# Designing a minibinder against a PRC-barrel domain-containing protein

Our target was a PRC-barrel domain-containing protein.

Target sequence: MPKKNDKSKESASIMAELYELSVPGQLIGKEVIDASARKIGVVRNVKLTFPPAKINVIIKGLDVEFQLPMDSISTVGGVVQLKEAIKQAEELEIRDIVRLREEIAREISSYLS

Starting binder: GDEVPALPVESDFDPARGRLTIRILGPDGPVEFRIPIDDDEPVAVRVVVPRLTLAYLRSLRRAIDEAWEAYRAQ

Every structure and every verdict on binding here came from computation, with no experimental measurement.

## The binder's helix and pairing strand

We began with I64P, R72E and Q74N. In the binder's helix, Ile64 rested against target Leu48, Phe50 and Ala53, and Arg72 grazed target Lys9. The terminal Gln74 had no steady partner.

The binder with these swaps was a far weaker predicted hit than the starting design, our first baseline. It could not be placed reliably on the target, perhaps because proline, which lacks a backbone amide hydrogen, disrupted the helix.

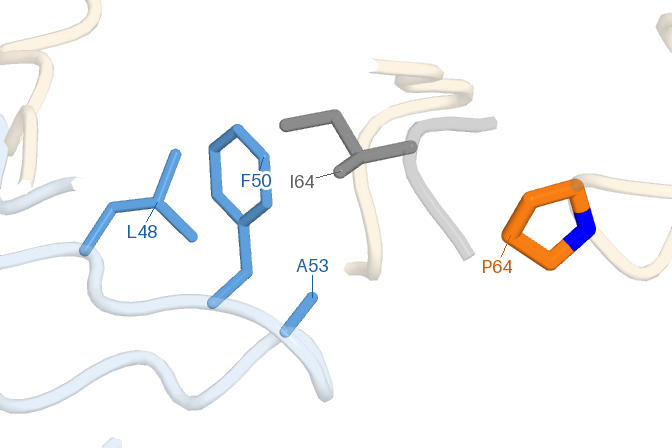
I64P overlaid on the earlier pose near target Leu48, Phe50 and Ala53, with the old side chain gray, the new one orange and target residues blue. These views use one predicted model apiece and draw its polar contacts as dashes; the description keeps to bonds found in a majority of the models.

Next came D12E, T53S and I64L. Binder Asp12 had no steady contact, loop residue Thr53 touched target Gln26, and Ile64 sat on that same nonpolar patch.

These swaps were expected to strengthen the complex, and the mutant became the baseline. Ser53 and Leu64 kept the old partners and Glu12 stayed free, while binder Ile22 and Arg58 reached target Phe50 and Met70, respectively. Leucine may have fitted the patch better, though its effect was not isolated.

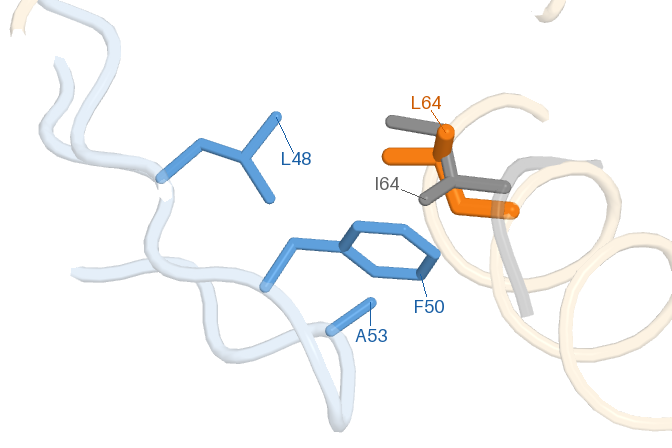
I64L beside target Leu48, Phe50 and Ala53.

Then we had V47F and L60D. Val47, on the binder strand that paired with the target, made backbone hydrogen bonds to target Glu17 and Tyr19 and leaned on Leu18. Helix residue Leu60 brushed target Leu18 and Leu48.

In silico, affinity fell far below the baseline's, and no trustworthy pose emerged. The ring may have crowded the paired strands, or aspartate's charge may have been costly beside leucines.

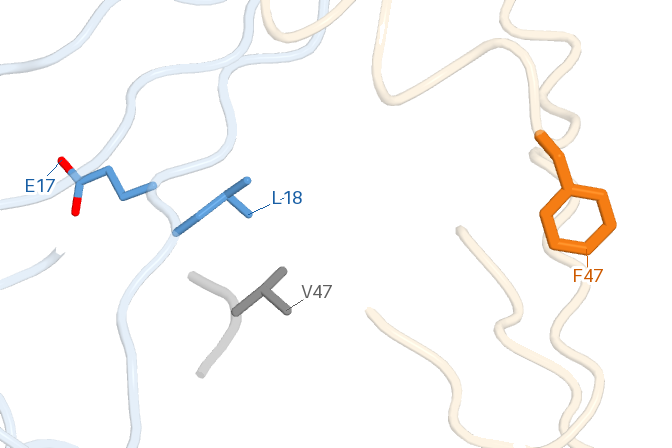
V47F overlaid on the earlier pose, with target Glu17 and Leu18.

Another mutant combined I24V and V45I. Binder Val45 lay against target Ile14 and Ala16, its backbone bonded to Met15 and Glu17. Binder Ile24 had no lasting target contact.

This variant gained predicted affinity and was carried forward. Contacts at both positions were unchanged, so they did not explain the gain. Possibly isoleucine filled more space while keeping the branched shape that suits a strand.

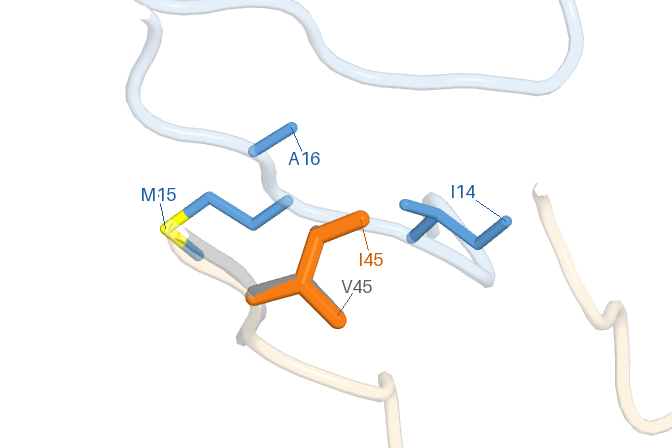
V45I with target Ile14, Met15 and Ala16.

F33M, V48Y and W68Y followed. Binder Phe33 touched target Ile14; Val48, on the pairing strand, met target Tyr19, Leu21 and Leu112; and helix residue Trp68 covered target Phe50 and Pro51.

In sum, the prediction was a large setback. The tyrosines kept those partners, but Met33 only skimmed the target, and binder Val49 lost its backbone bond to target Leu21. A bulky ring at 48 may have pried up the strand's end.

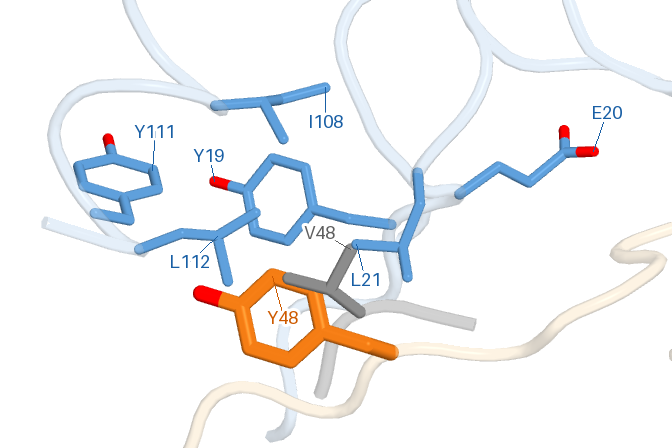
V48Y among target Tyr19, Leu21, Tyr111 and Leu112.

With P36L, L57F and R58F we returned mostly to the helix. Binder Leu57 nestled against target Val46, Ile55 and Met70, while Pro36 and Arg58 just brushed target Ser13 and Met70, respectively.

This binder was a much weaker predicted hit than the baseline. Phe57 added target Leu18 and Leu27 as neighbors, while Leu36 and Phe58 held nothing steadily. The ring at 57 may have touched more simply by overfilling its pocket.

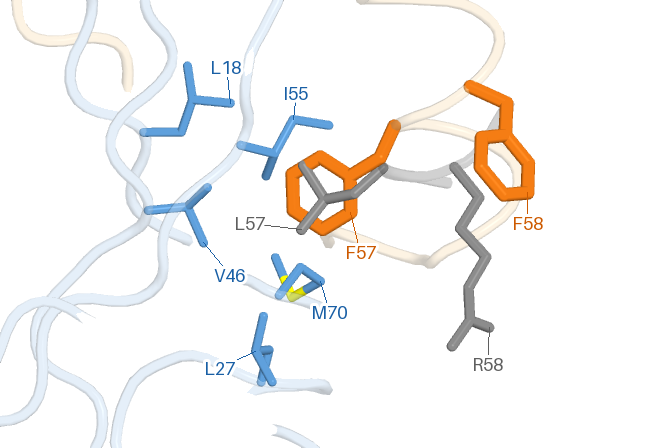
L57F and R58F with target Leu18, Leu27, Val46, Ile55 and Met70.

The next swaps were V49I, R61Q and L64A. Binder Val49 made backbone bonds to target Tyr19 and Leu21, Arg61 touched target Ala53 and formed a salt bridge with Asp71, and Leu64 occupied the target's Phe50 patch.

Together they were expected to weaken the complex. Ile49 added target Leu18, and Gln61 bonded to the backbone of target Ala53, but the salt bridge vanished and Ala64 reached only Phe50. Those losses probably outweighed the additions.

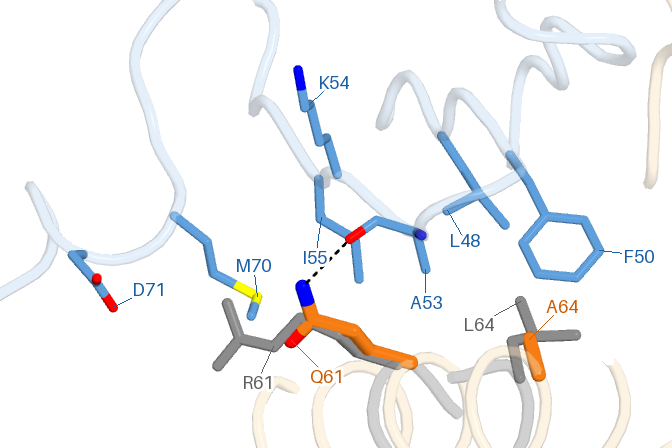
R61Q and L64A with target Leu48, Phe50, Ala53, Ile55 and Asp71.

## Around target Ile14, Met15 and Ala16

E12D, I45S and L64A came together. Binder Glu12 had no steady partner, Ile45 covered target Ile14 and Ala16, and Leu64 spanned target Leu48, Phe50 and Ala53.

Computed affinity declined sharply from the baseline. Ser45 kept its backbone bonds but lost its packing, Ala64 retained only Phe50, and Asp12 stayed free. Shrinking nonpolar side chains on both strand and helix likely left too little surface buried.

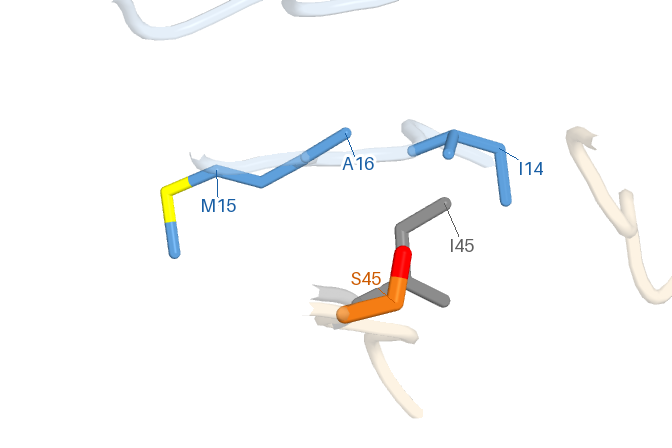
I45S beside target Ile14, Met15 and Ala16.

A related mutant carried I45D, L64S and D65E. It replaced the same nonpolar pair, along with helix residue Asp65, which hydrogen-bonded to the backbone of target Ala53.

This variant lost a great deal of predicted affinity. Asp45 held only its backbone bonds, Ser64 touched only target Phe50, and Glu65 met Ala53 without the hydrogen bond. Binder Val43 also came unpaired from target Ser13 and Met15. Polar groups seemed poorly suited to these greasy patches.

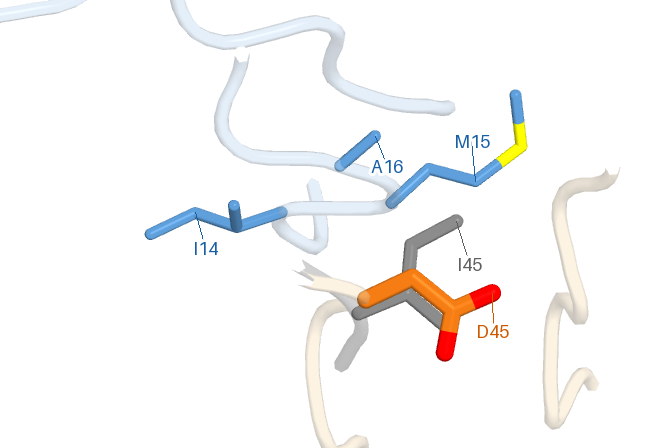
I45D beside target Ile14, Met15 and Ala16.

R34E, D40P and A44H changed binder residues that only grazed the target: Arg34 at Ile14, Asp40 at Lys4, and Ala44 at Met15.

The computed verdict was a neutral change, and the baseline stayed. His44 settled against target Met15, while Glu34 and Pro40 remained marginal. These positions apparently contributed little, unless their effects cancelled.

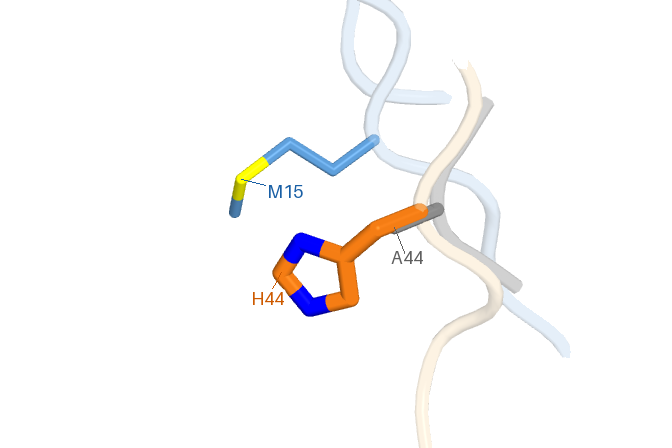
A44H next to target Met15.

## The pairing strand and its flanking loops

Next were D40Y, L52G and L57M. In the binder loop before the helix, Leu52 tucked among target Leu18, Glu20, Ile28 and Val46. Binder Leu57 met target Val46, Ile55 and Met70, and Asp40 skimmed target Lys4.

The resulting binder was modelled as a weaker hit than the baseline. Gly52 kept just a backbone bond to Glu20, Met57 traded target Ile55 for Leu18, and Tyr40 found no partner. Emptying the space Leu52 had filled was a plausible cause.

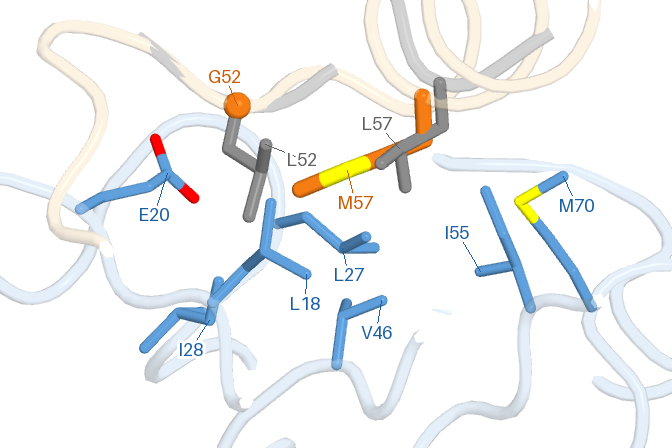
L57M and L52G with target Leu18, Glu20, Ile28, Val46, Ile55 and Met70.

Then came R46I, V48A and D65G. Binder Arg46 formed a salt bridge with target Glu17 and lay against Tyr19 and Tyr111. Binder Val48 met target Tyr19, Leu21 and Leu112, and Asp65 bonded to target Ala53.

These swaps were expected to weaken the complex severely. The binder shifted, pairing its Val43 and Ile45 with target Phe50 and Leu48. Ile46 now met target Asn45 and Lys47, Ala48 met target Tyr111, and Gly65 hardly reached Ala53. The old side chains may have held the strand in place.

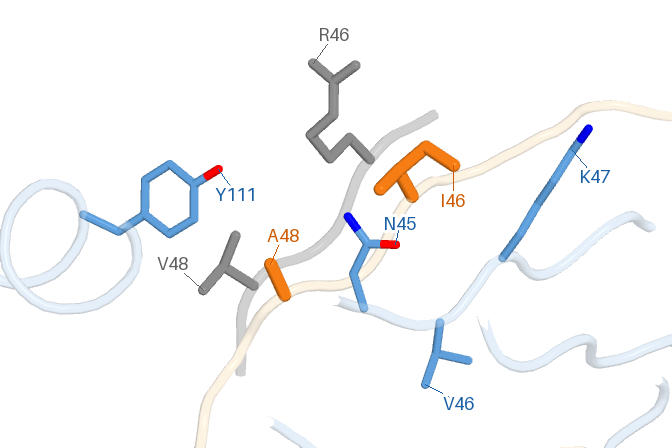
V48A and R46I, with the old binder overlaid on the new pose near target Asn45, Val46, Lys47 and Tyr111.

I45P, V48G and L64A replaced the binder side chains resting on the target's Ala16, Leu21 and Phe50 patches, respectively.

In silico, affinity dropped far below the baseline's. Pro45 lost the backbone bond to target Met15, as one would expect without an amide hydrogen. Gly48 scarcely touched its neighbors, Ala64 kept only Phe50, and binder Val43 came unpaired. Weaker pairing and thinner packing probably both contributed.

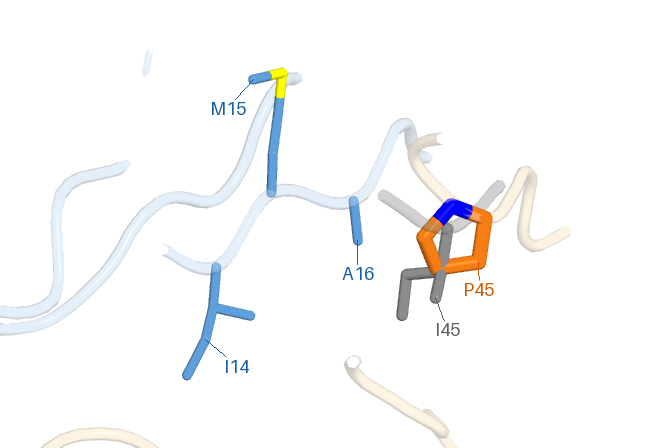
I45P with target Ile14, Met15 and Ala16.

The following mutant held G18K, L25Y and V48L. Binder Gly18 and Leu25, on another strand, made no steady target contact, while Val48 touched target Tyr19, Leu21 and Leu112.

This variant gained predicted affinity and became the baseline. Binder Leu48 met target Leu21, Tyr111 and Leu112, while Lys18 and Tyr25 stayed off the interface. Binder Ile37 and Asp38 now touched target Glu10, although Arg46 lost its salt bridge to target Glu17. Leucine's longer reach toward the target helix may have helped, but so may the new loop contacts.

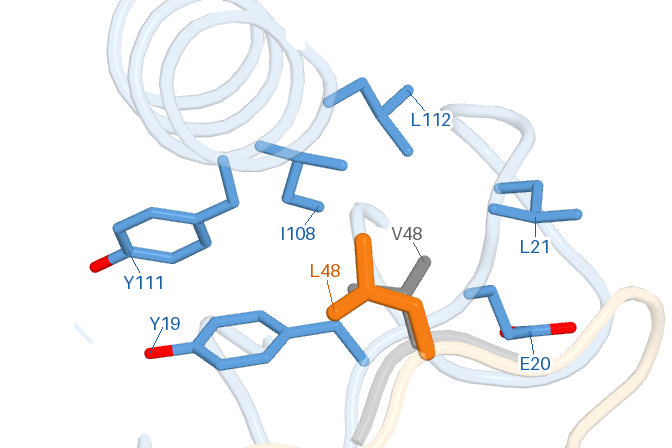
V48L among target Tyr19, Leu21, Tyr111 and Leu112.

## The helix face and the target's N-terminal stretch

We moved on to V43I, L54D and L64F. Binder Val43 paired with target Ser13 and Met15 and touched Ile14. In the helix, Leu54 lay on target Met70, Ile73 and Val76, and Leu64 on the Phe50 patch.

Overall, this was a predicted setback. Ile43 kept its backbone bonds but lost Ile14, Asp54 retained only Val76, and Phe64 lost target Ala53. A charge on a nonpolar surface was a likely cost, and the larger side chains may also have fitted poorly.

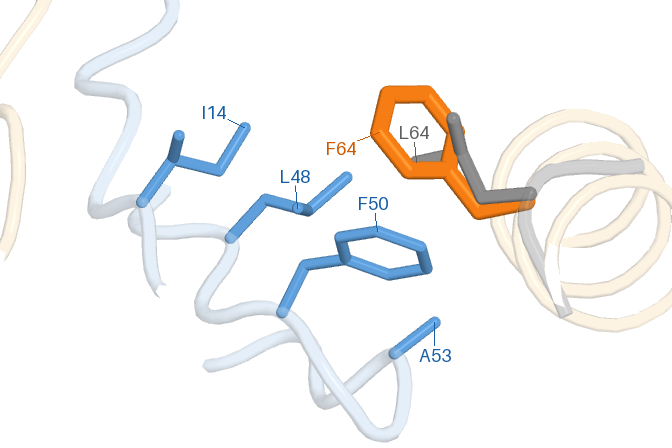
L64F with target Ile14, Leu48, Phe50 and Ala53.

D38Q and Y71K came next. Binder loop residue Asp38 hydrogen-bonded to target Ser11 and sat against the like-charged Glu10. Tyr71, late in the binder's helix, packed and hydrogen-bonded with target Lys7 and Glu10.

The binder with this pair was a far weaker computed hit than the baseline. Its pose shifted, and neither new residue held a steady contact. Any relief of charge repulsion was apparently outweighed by losing hold of the target's N-terminal stretch.

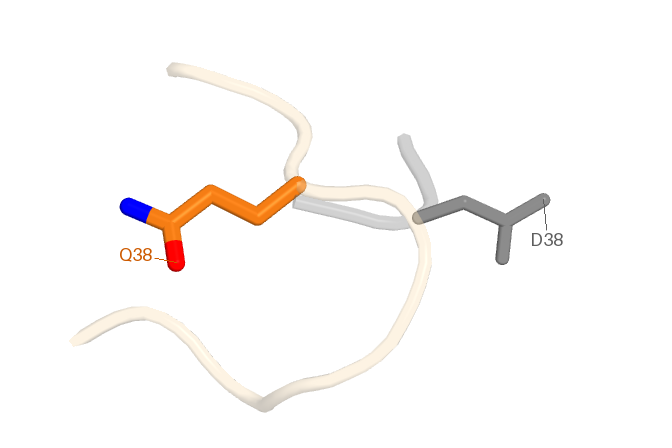
D38Q, with the old binder overlaid on the new pose and no target residue near enough to draw.

Another mutant combined D38L, I45M and L64A. Binder Asp38 engaged target Glu10 and Ser11, Ile45 rested on target Ala16, and Leu64 spanned target Leu48, Phe50 and Ala53.

These swaps were expected to weaken the complex. Met45 preserved the old contacts, but Leu38 lost the hydrogen bonds to Ser11, and Ala64 again reached only Phe50. Either loss could have explained the decline.

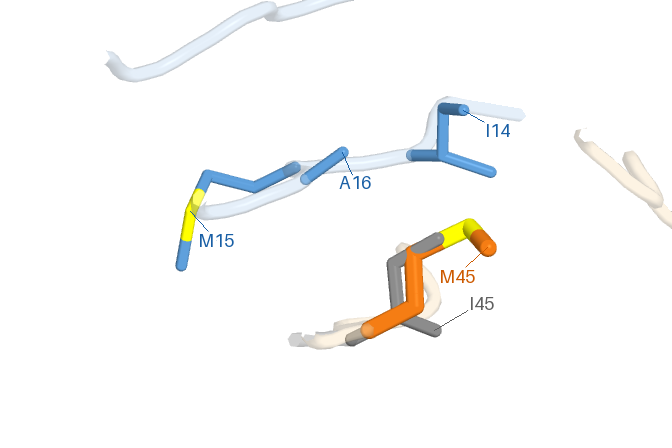
I45M beside target Ile14, Met15 and Ala16.

## The whole interface

The best design carried D12E, G18K, I24V, L25Y, V45I, V48L, T53S and I64L, and its predicted binding was far better than the start's.

Final binder: GDEVPALPVESEFDPARKRLTIRVYGPDGPVEFRIPIDDDEPVAIRVLVPRLSLAYLRSLRRALDEAWEAYRAQ

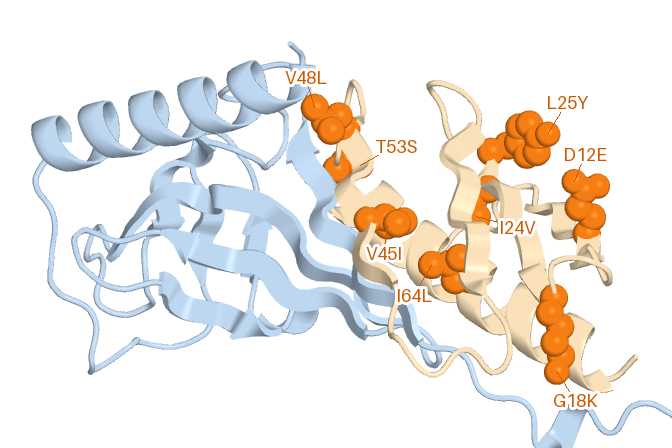
The final complex, with the target pale blue, the binder pale orange and side chains that differ from the start as orange spheres.

So what did this target want? The predictions favored a binder strand, residues 43 to 49, paired backbone to backbone with target Ser13 through Leu21. It did best with medium-sized aliphatic side chains: isoleucine at 45 and leucine at 48. Leucines at binder 52, 54, 57 and 64 covered the neighboring nonpolar surface. Around that core, the favored design kept polar links from binder Arg61 to target Asp71, Asp65 to target Ala53, Asp38 to target Ser11, and Tyr71 to target Lys7 and Glu10.

The predictions disfavored proline at binder 45 or 64, small or polar replacements for the nonpolar anchors, and aromatic rings at 47, 48, 57 or 64. Because the swaps always came in groups, each of these preferences remained an inference.